The target is a Streptomyces killer toxin-like beta/gamma crystallin domain-containing protein.

Target sequence: MLRMRAKGLRARRLGLLASGALALSFLVPATASATSEGTDQAAVSCYDGSVSISLPPNGYSGTYTTSPRCNDINLRIDSGGGQWVAVCWAKYNTCQDHWTWVAEDAGYKVVATDVLDGTAFYFVTTGGGGTRTGRTAF

Starting nanobody, numbered sequentially along its chain: QVQLVESGGGLVQAGGSLRLSCAASGSTSGIIQYGWYRQAPGKERELVAAIMNTGDATYYADSVKGRFTISRDNAKNTVYLQMNSLKPEDTAVYYCAARARRGLKDYWGQGTQVTVSS

Backbone model:
Amino acid sequence: MLRMRAKGLRARRLGLLASGALALSFLVPATASATSEGTDQAAVSCYDGSVSISLPPNGYSGTYTTSPRCNDINLRIDSGGGQWVAVCWAKYNTCQDHWTWVAEDAGYKVVATDVLDGTAFYFVTTGGGGTRTGRTAF
Amino acid sequence: QVQLVESGGGLVQAGGSLRLSCAASGSTSGIIQYGWYRQAPGKERELVAAIMNTGDATYYADSVKGRFTISRDNAKNTVYLQMNSLKPEDTAVYYCAARARRGLKDYWGQGTQVTVSS
């Protein structure tokens, strides 16, 4: 069962347009600091930090550690067919109580929601066929 | 170490039912799922059904969905496969397997024969 949440600041903001408040300042450029790396990381930032992954048809992945870039654990399969997957939590040696179907060429699927940053995990796979390849973002 | 002992196989007519049991003993704390596999003569071993060691999440091969049900009794450390509406093509040796978390050994039973006559 997954219920961990990344409760950081989910403020979003596109205050990264450097031209904004900074252009006005005579003084302290607080705006640049205000665009600090808070929890305003967009989904684009999450997927931009993805890493490649190979998934055996009936086995497990390497171990990964979640980051502030993503609130969820995401998986995209690019070749080899769709895959049934579950997330296992390495620290407690427990796994989700359900399988998630991740279709080939369907973009990122959220496999686990609201996972605390710094959580070590790996995927467990089942089904048939051959090795799948894709990307995971966490 | 984990030992797995299957039982419940036998000869049954098409349309009939069987219930397979897999008794697990030993140190099971590292097991993440149990599964039933089958192997017919001349064919590769295939995963038929699986159940996570925590919760009740299950997986079924398309060929058995709606006919087979995997379940678990934690008090008895036993996993079951209820097989209904059996067909001759279900004839195989059925194996119980325990998949361990990454870095540990997987465990297999010795198998039980299921024969479905037409």

Every structure and every effect on binding that follows comes from computation, not from an experiment.

## Candidate 1: A57->P

We begin in the binder's CDR2, where A57 rests against target H98. In silico, the A57->P variant's affinity improves over the starting sequence. Proline lies against target W84 and W99 instead, and its rigid ring may both suit these aromatic faces and steady the loop. We carry it forward in the parent sequence.

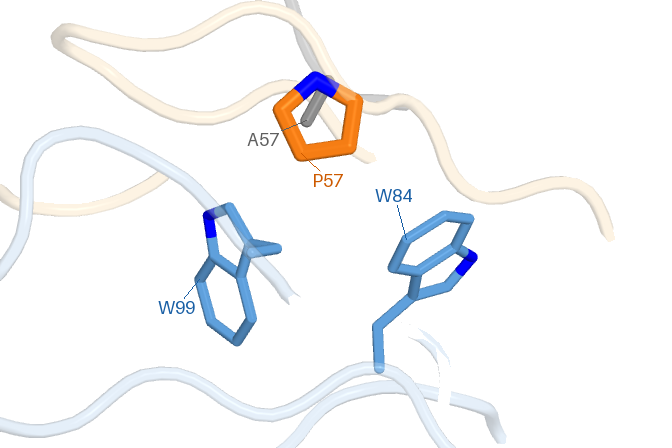
A57->P beside target W84 and W99, with the old binder laid onto the new pose, the old side chain gray, the new one orange and target residues blue. The close-ups each come from a single predicted structure, whose polar contacts are dashed; the text follows the consensus of the predictions, so the two can differ.

## Candidate 2: Y59->F

Binder Y59, also in CDR2, lies over target G127 and G128. With Y59->F, predicted affinity falls far below the parent's. The model finds no reliable binding arrangement. Glycines leave backbone exposed, and the smaller ring may cover it less well.

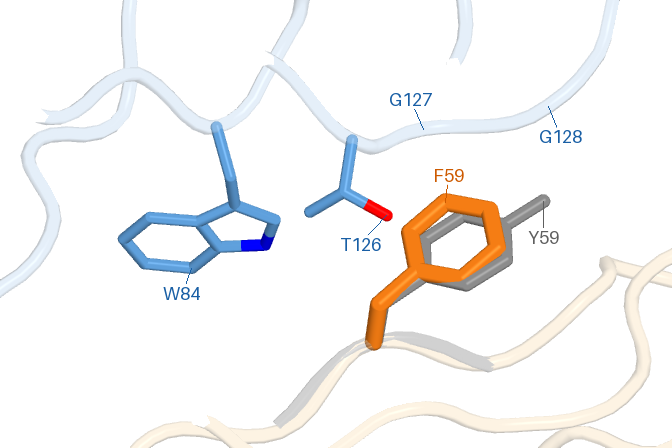
Y59->F laid onto the earlier pose, near target W84, T126, G127 and G128.

## Candidate 3: G35->L

G35, in the binder's CDR1, makes no consistent contact with the target. G35->L leaves the nanobody a weaker predicted binder. Leucine makes none either, but binder Y37 and R99 lose hydrogen bonds to target N58, so the added bulk probably disturbs its neighbors.

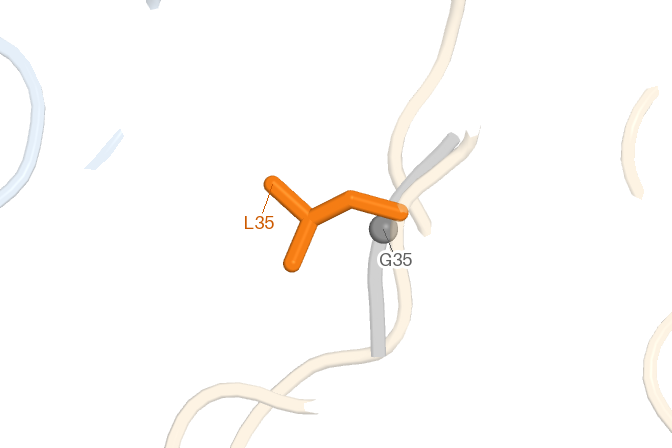
G35->L, with no target residue near enough to draw.

## Candidate 4: R102->S

R102, in the binder's CDR3, lies against target Y60 and Y122. It hydrogen-bonds to target T63 and the S61 backbone, and through its own backbone to N93 and Y122. With R102->S, affinity is expected to drop sharply. No convincing pose emerges, presumably because serine is too short to replace arginine's combination of packing surface and polar tip.

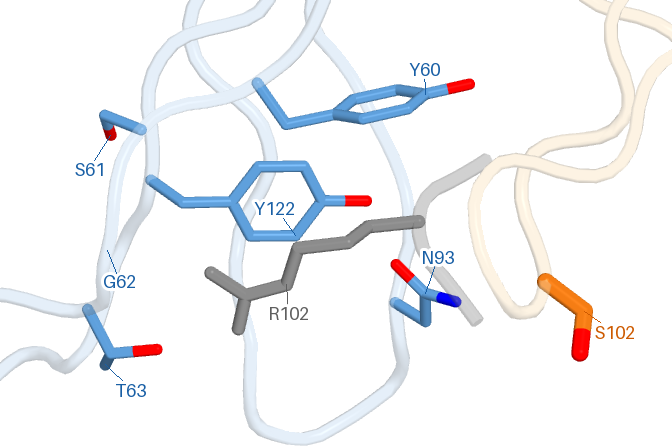
R102->S laid onto the earlier pose, among target Y60, S61, T63, N93 and Y122.

## Candidate 5: I32->F

Binder I32, in CDR1, touches target V124. Owing to I32->F, the modelled complex weakens greatly. Phenylalanine reaches target C95 and W99 as well, but the pose shifts, pulling binder P57 off both tryptophans and breaking a hydrogen bond from binder R99 to target N58. The rigid ring is probably too bulky here.

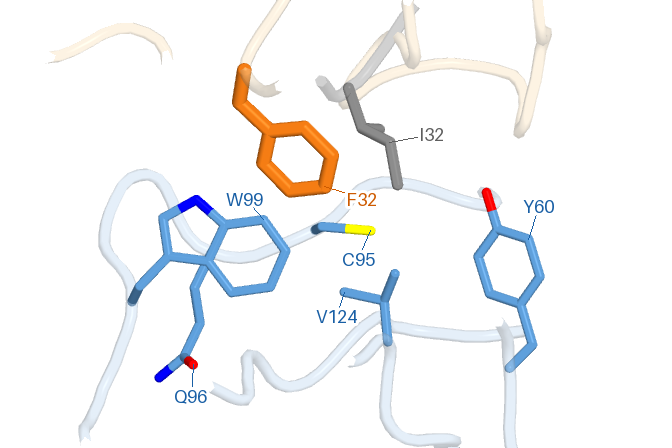
I32->F near target C95, W99 and V124.

## Candidate 6: A100->G

Binder A100, in CDR3, hydrogen-bonds through its backbone to target Y60. The A100->G variant's computed affinity rises above the parent's. Glycine keeps that bond and no contacts are gained, so the benefit may come from a backbone that bends more freely. The substitution joins the parent sequence.

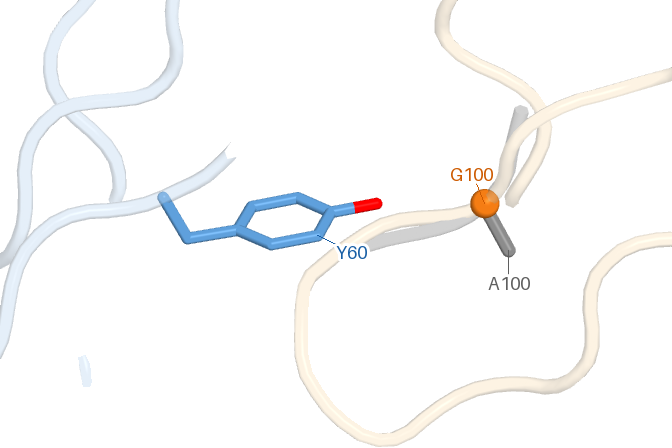
A100->G beside target Y60.

## Candidate 7: P57->L

In this parent, binder P57 has no persistent contact with the target. For variant P57->L, predicted affinity decreases steeply. Leucine does reach target W99, while binder Q33 loses its hydrogen bond to target N58. Proline's hold on the loop's shape may be worth more than an added hydrophobic contact.

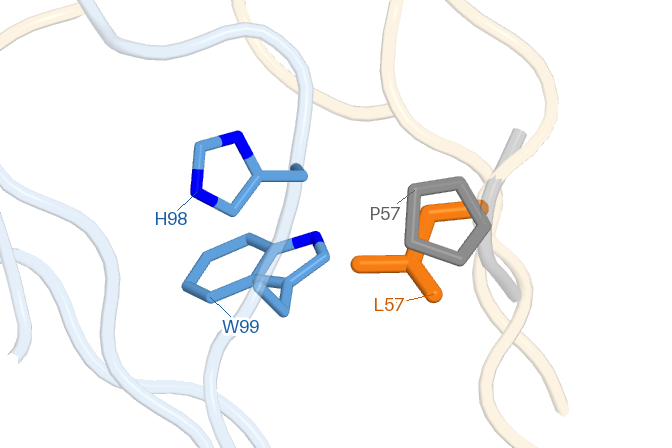
P57->L near target H98 and W99, with the old binder laid onto the new pose.

## Candidate 8: R99->L

Binder R99, in CDR3, lies along target N58 and Y60, hydrogen-bonding to N58 and to the backbones of N58 and T125. R99->L makes for a much weaker binder in the model. Leucine retains only the Y60 contact. Binder Q33 picks up a bond to target T125, but apparently cannot make up for arginine's lost polar network.

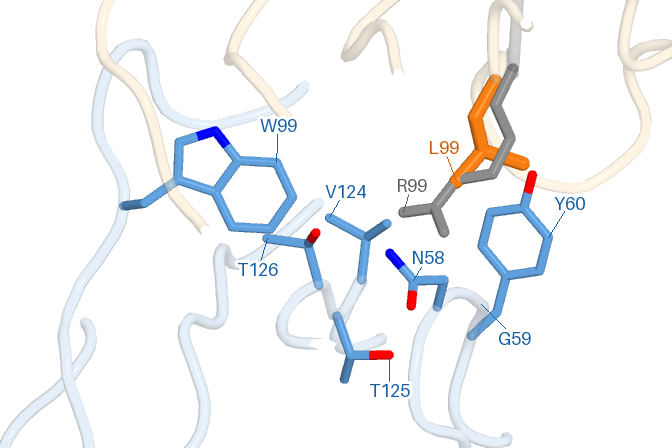
R99->L among target N58, Y60, T125 and T126.

## Candidate 9: T54->D

Binder T54, in CDR2, grazes target D97 and W99. In the event of T54->D, affinity will probably decrease. Aspartate brushes only D97, placing like charges close together, which may be the cost. Binder Q33 also loses its bond to target N58.

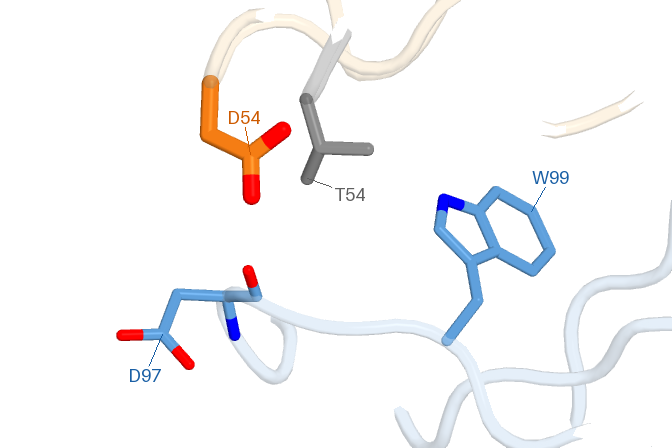
T54->D beside target D97 and W99.

## Candidate 10: G100->K

Binder G100 meets the target through its backbone bond to Y60. With G100->K, the predicted complex weakens markedly. That bond survives, so the contacts do not explain the loss. Since glycine also beat alanine, this stretch of loop may simply work best without a side chain.

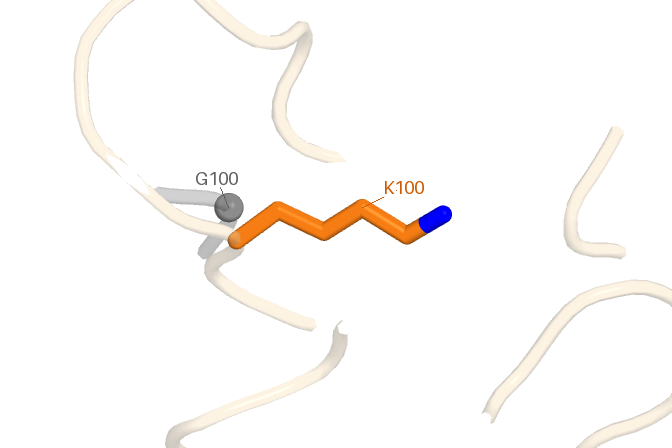
G100->K, with no target residue close enough to draw.

## Candidate 11: R101->G

Binder R101, in CDR3, rests against target N93 and C95 and hydrogen-bonds to the N93 backbone. In silico, the R101->G variant's affinity declines relative to the parent. Glycine only skims target Y60, N93 and Y122, suggesting that this position needs a side chain's reach.

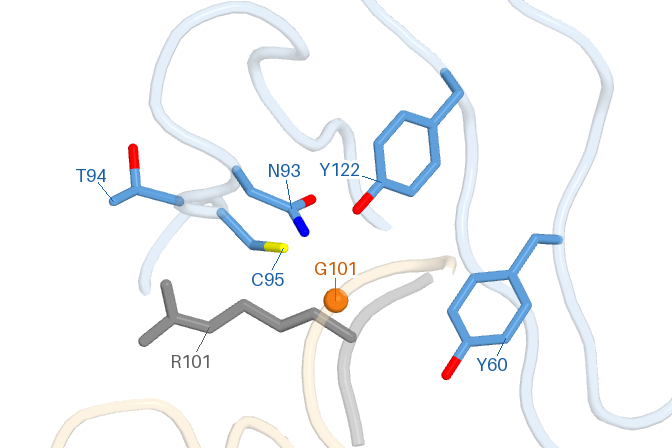
R101->G near target Y60, N93, C95 and Y122.

## Candidate 12: R101->Y

We stay with binder R101 and its contacts to target N93 and C95. For variant R101->Y, computed affinity is lower than the parent's. Tyrosine touches N93 but loses C95 and the hydrogen bond, and binder R102 loses its own backbone bond to N93. Bulk alone seems unable to replace arginine's flexible hydrogen-bond donor.

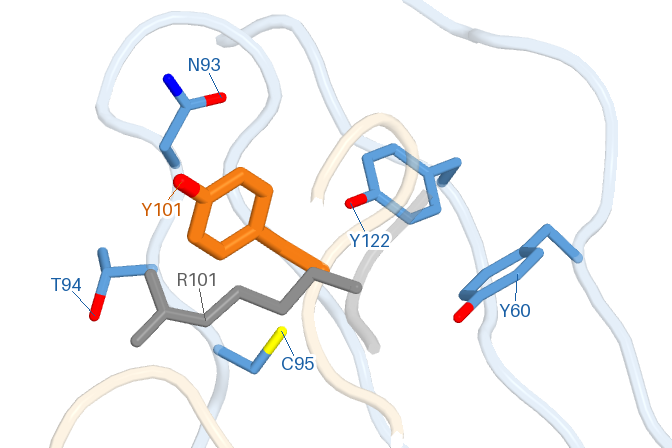
R101->Y near target Y60, N93, C95 and Y122.

## Candidate 13: P57->V

We return to binder P57, which has no stable target contact in this parent. P57->V yields a far weaker predicted binder. Valine just brushes target W84. Alanine, leucine and valine have all fared worse than proline, which points to backbone geometry more than hydrophobicity.

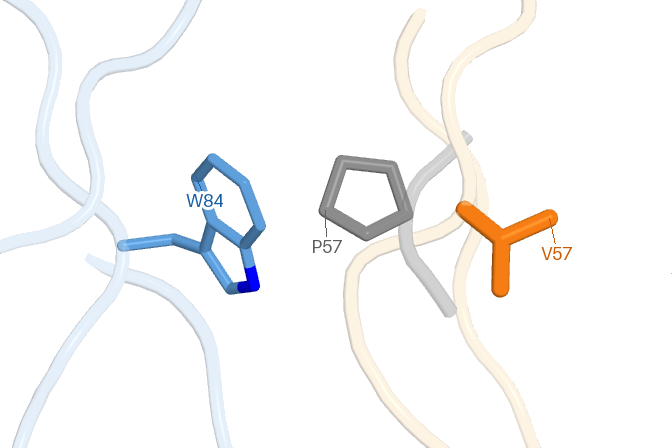
P57->V beside target W84.

## Candidate 14: Q33->N/Y59->W

Binder Q33, in CDR1, hydrogen-bonds to target N58 and T126, while binder Y59 covers target G127 and G128. With Q33->N/Y59->W, affinity is expected to increase. Both new residues keep the same partners. The shorter amide may hold its bonds more firmly, or the broader ring may cover the glycines better, but we cannot divide the credit. Both enter the parent sequence.

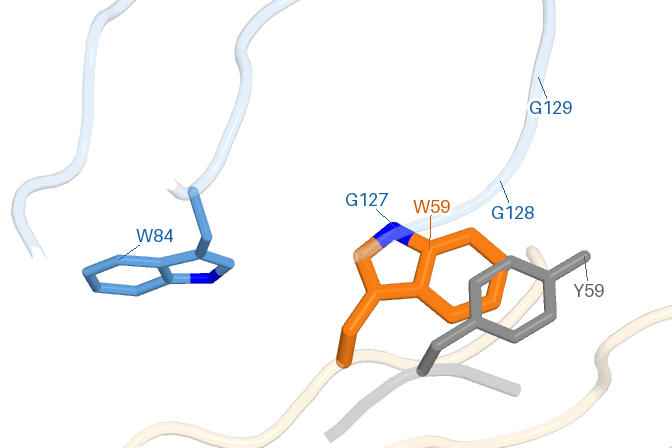
Y59->W near target W84, G127, G128 and G129.

## Candidate 15: I32->M

Binder I32 still touches only target V124. Owing to I32->M, the modelled complex strengthens. Methionine reaches target C95, W99 and V124, just as phenylalanine did, but the pose holds. Its slender, flexible chain probably adapts to this hydrophobic patch where a ring cannot. We keep it in the parent sequence.

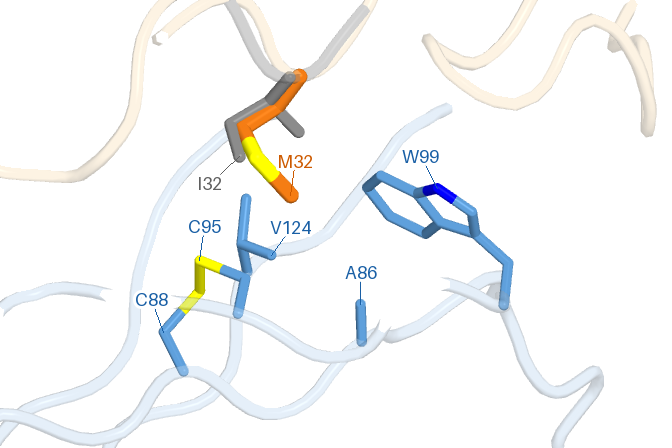
I32->M among target A86, C88, C95, W99 and V124.

## Candidate 16: N53->I

Binder N53, in CDR2, hydrogen-bonds to target W99. The N53->I variant's computed affinity falls below the parent's. Isoleucine bonds to W99 only through its backbone, and binder N33 no longer rests against target T126. A small polar side chain seems the better fit.

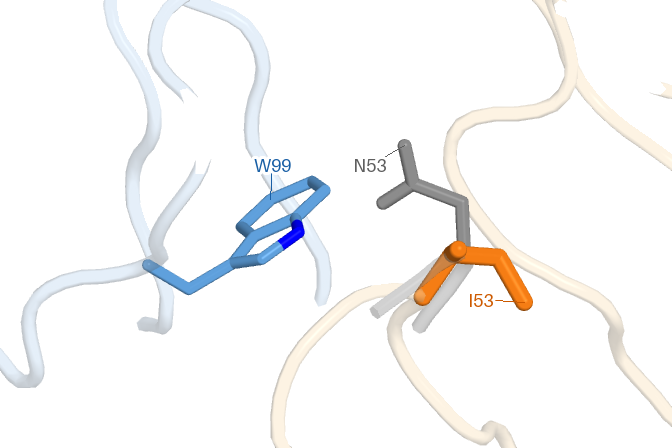
N53->I beside target W99.

## Candidate 17: N53->R

Again we start from binder N53 and its bond to target W99. For variant N53->R, predicted affinity drops a long way. Arginine finds no lasting target contact, and binder N33 again loses its packing against target T126. Polarity is apparently not enough without asparagine's short reach.

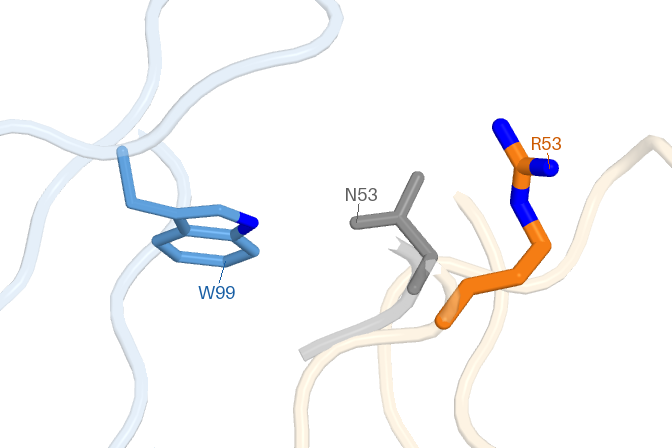
N53->R beside target W99.

## Candidate 18: M32->L/R101->Y

Binder M32 touches target C95, W99 and V124, while binder R101 engages target N93 and C95. M32->L/R101->Y leaves a weaker binder in the model. Leucine misses W99, and tyrosine again gives up C95 and the bond to N93. R101->Y was already unfavorable alone, so we cannot tell what leucine contributes.

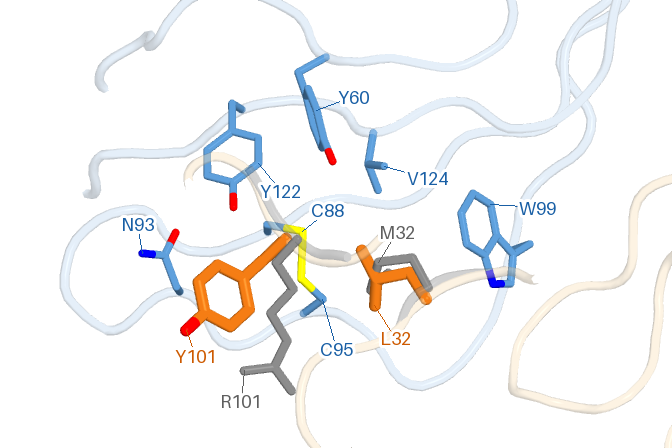
M32->L/R101->Y near target N93, C95, W99 and V124.

## What this target wants

The best design is candidate 15, carrying I32->M/Q33->N/A57->P/Y59->W/A100->G. It is predicted to bind far better than the starting nanobody, with a confidently modelled interface.

Final sequence: QVQLVESGGGLVQAGGSLRLSCAASGSTSGIMNYGWYRQAPGKERELVAAIMNTGDPTWYADSVKGRFTISRDNAKNTVYLQMNSLKPEDTAVYYCAARGRRGLKDYWGQGTQVTVSS

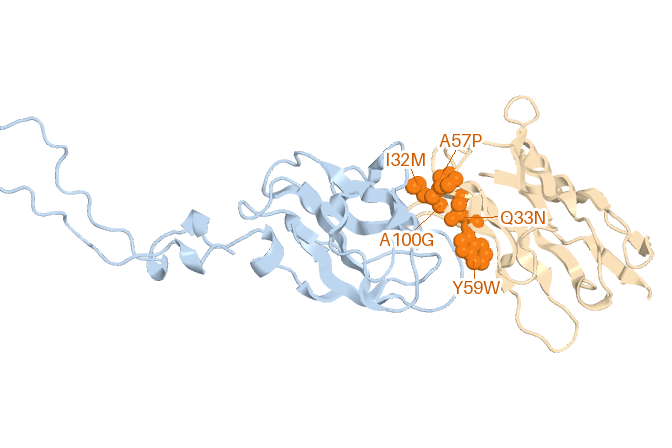
The final complex, with the target pale blue, the binder pale orange and the side chains that differ from the start as orange spheres.

The predictions favor flexible hydrophobic coverage of the target's C95, W99 and V124, supplied by methionine at binder position 32. Binder M52 and P57 cover the target's W84 and W99, with proline probably also shaping CDR2. Binder position 53 suits a short amide that bonds to target W99, and position 59 a large aromatic over target G127 and G128. Tryptophan there is supported only together with binder N33, which bonds to target N58 and T126.

In CDR3, the predictions favor three arginines and a glycine. Binder R99 holds target N58, R101 holds N93 and C95, and R102 spans Y60, S61, T63 and Y122, while G100 offers only its backbone to target Y60.

They disfavor replacing those arginines or the proline, adding bulk at binder positions 35 or 100, putting phenylalanine at 32 or 59, placing a branched or long side chain at 53, and bringing a negative charge at 54 close to target D97.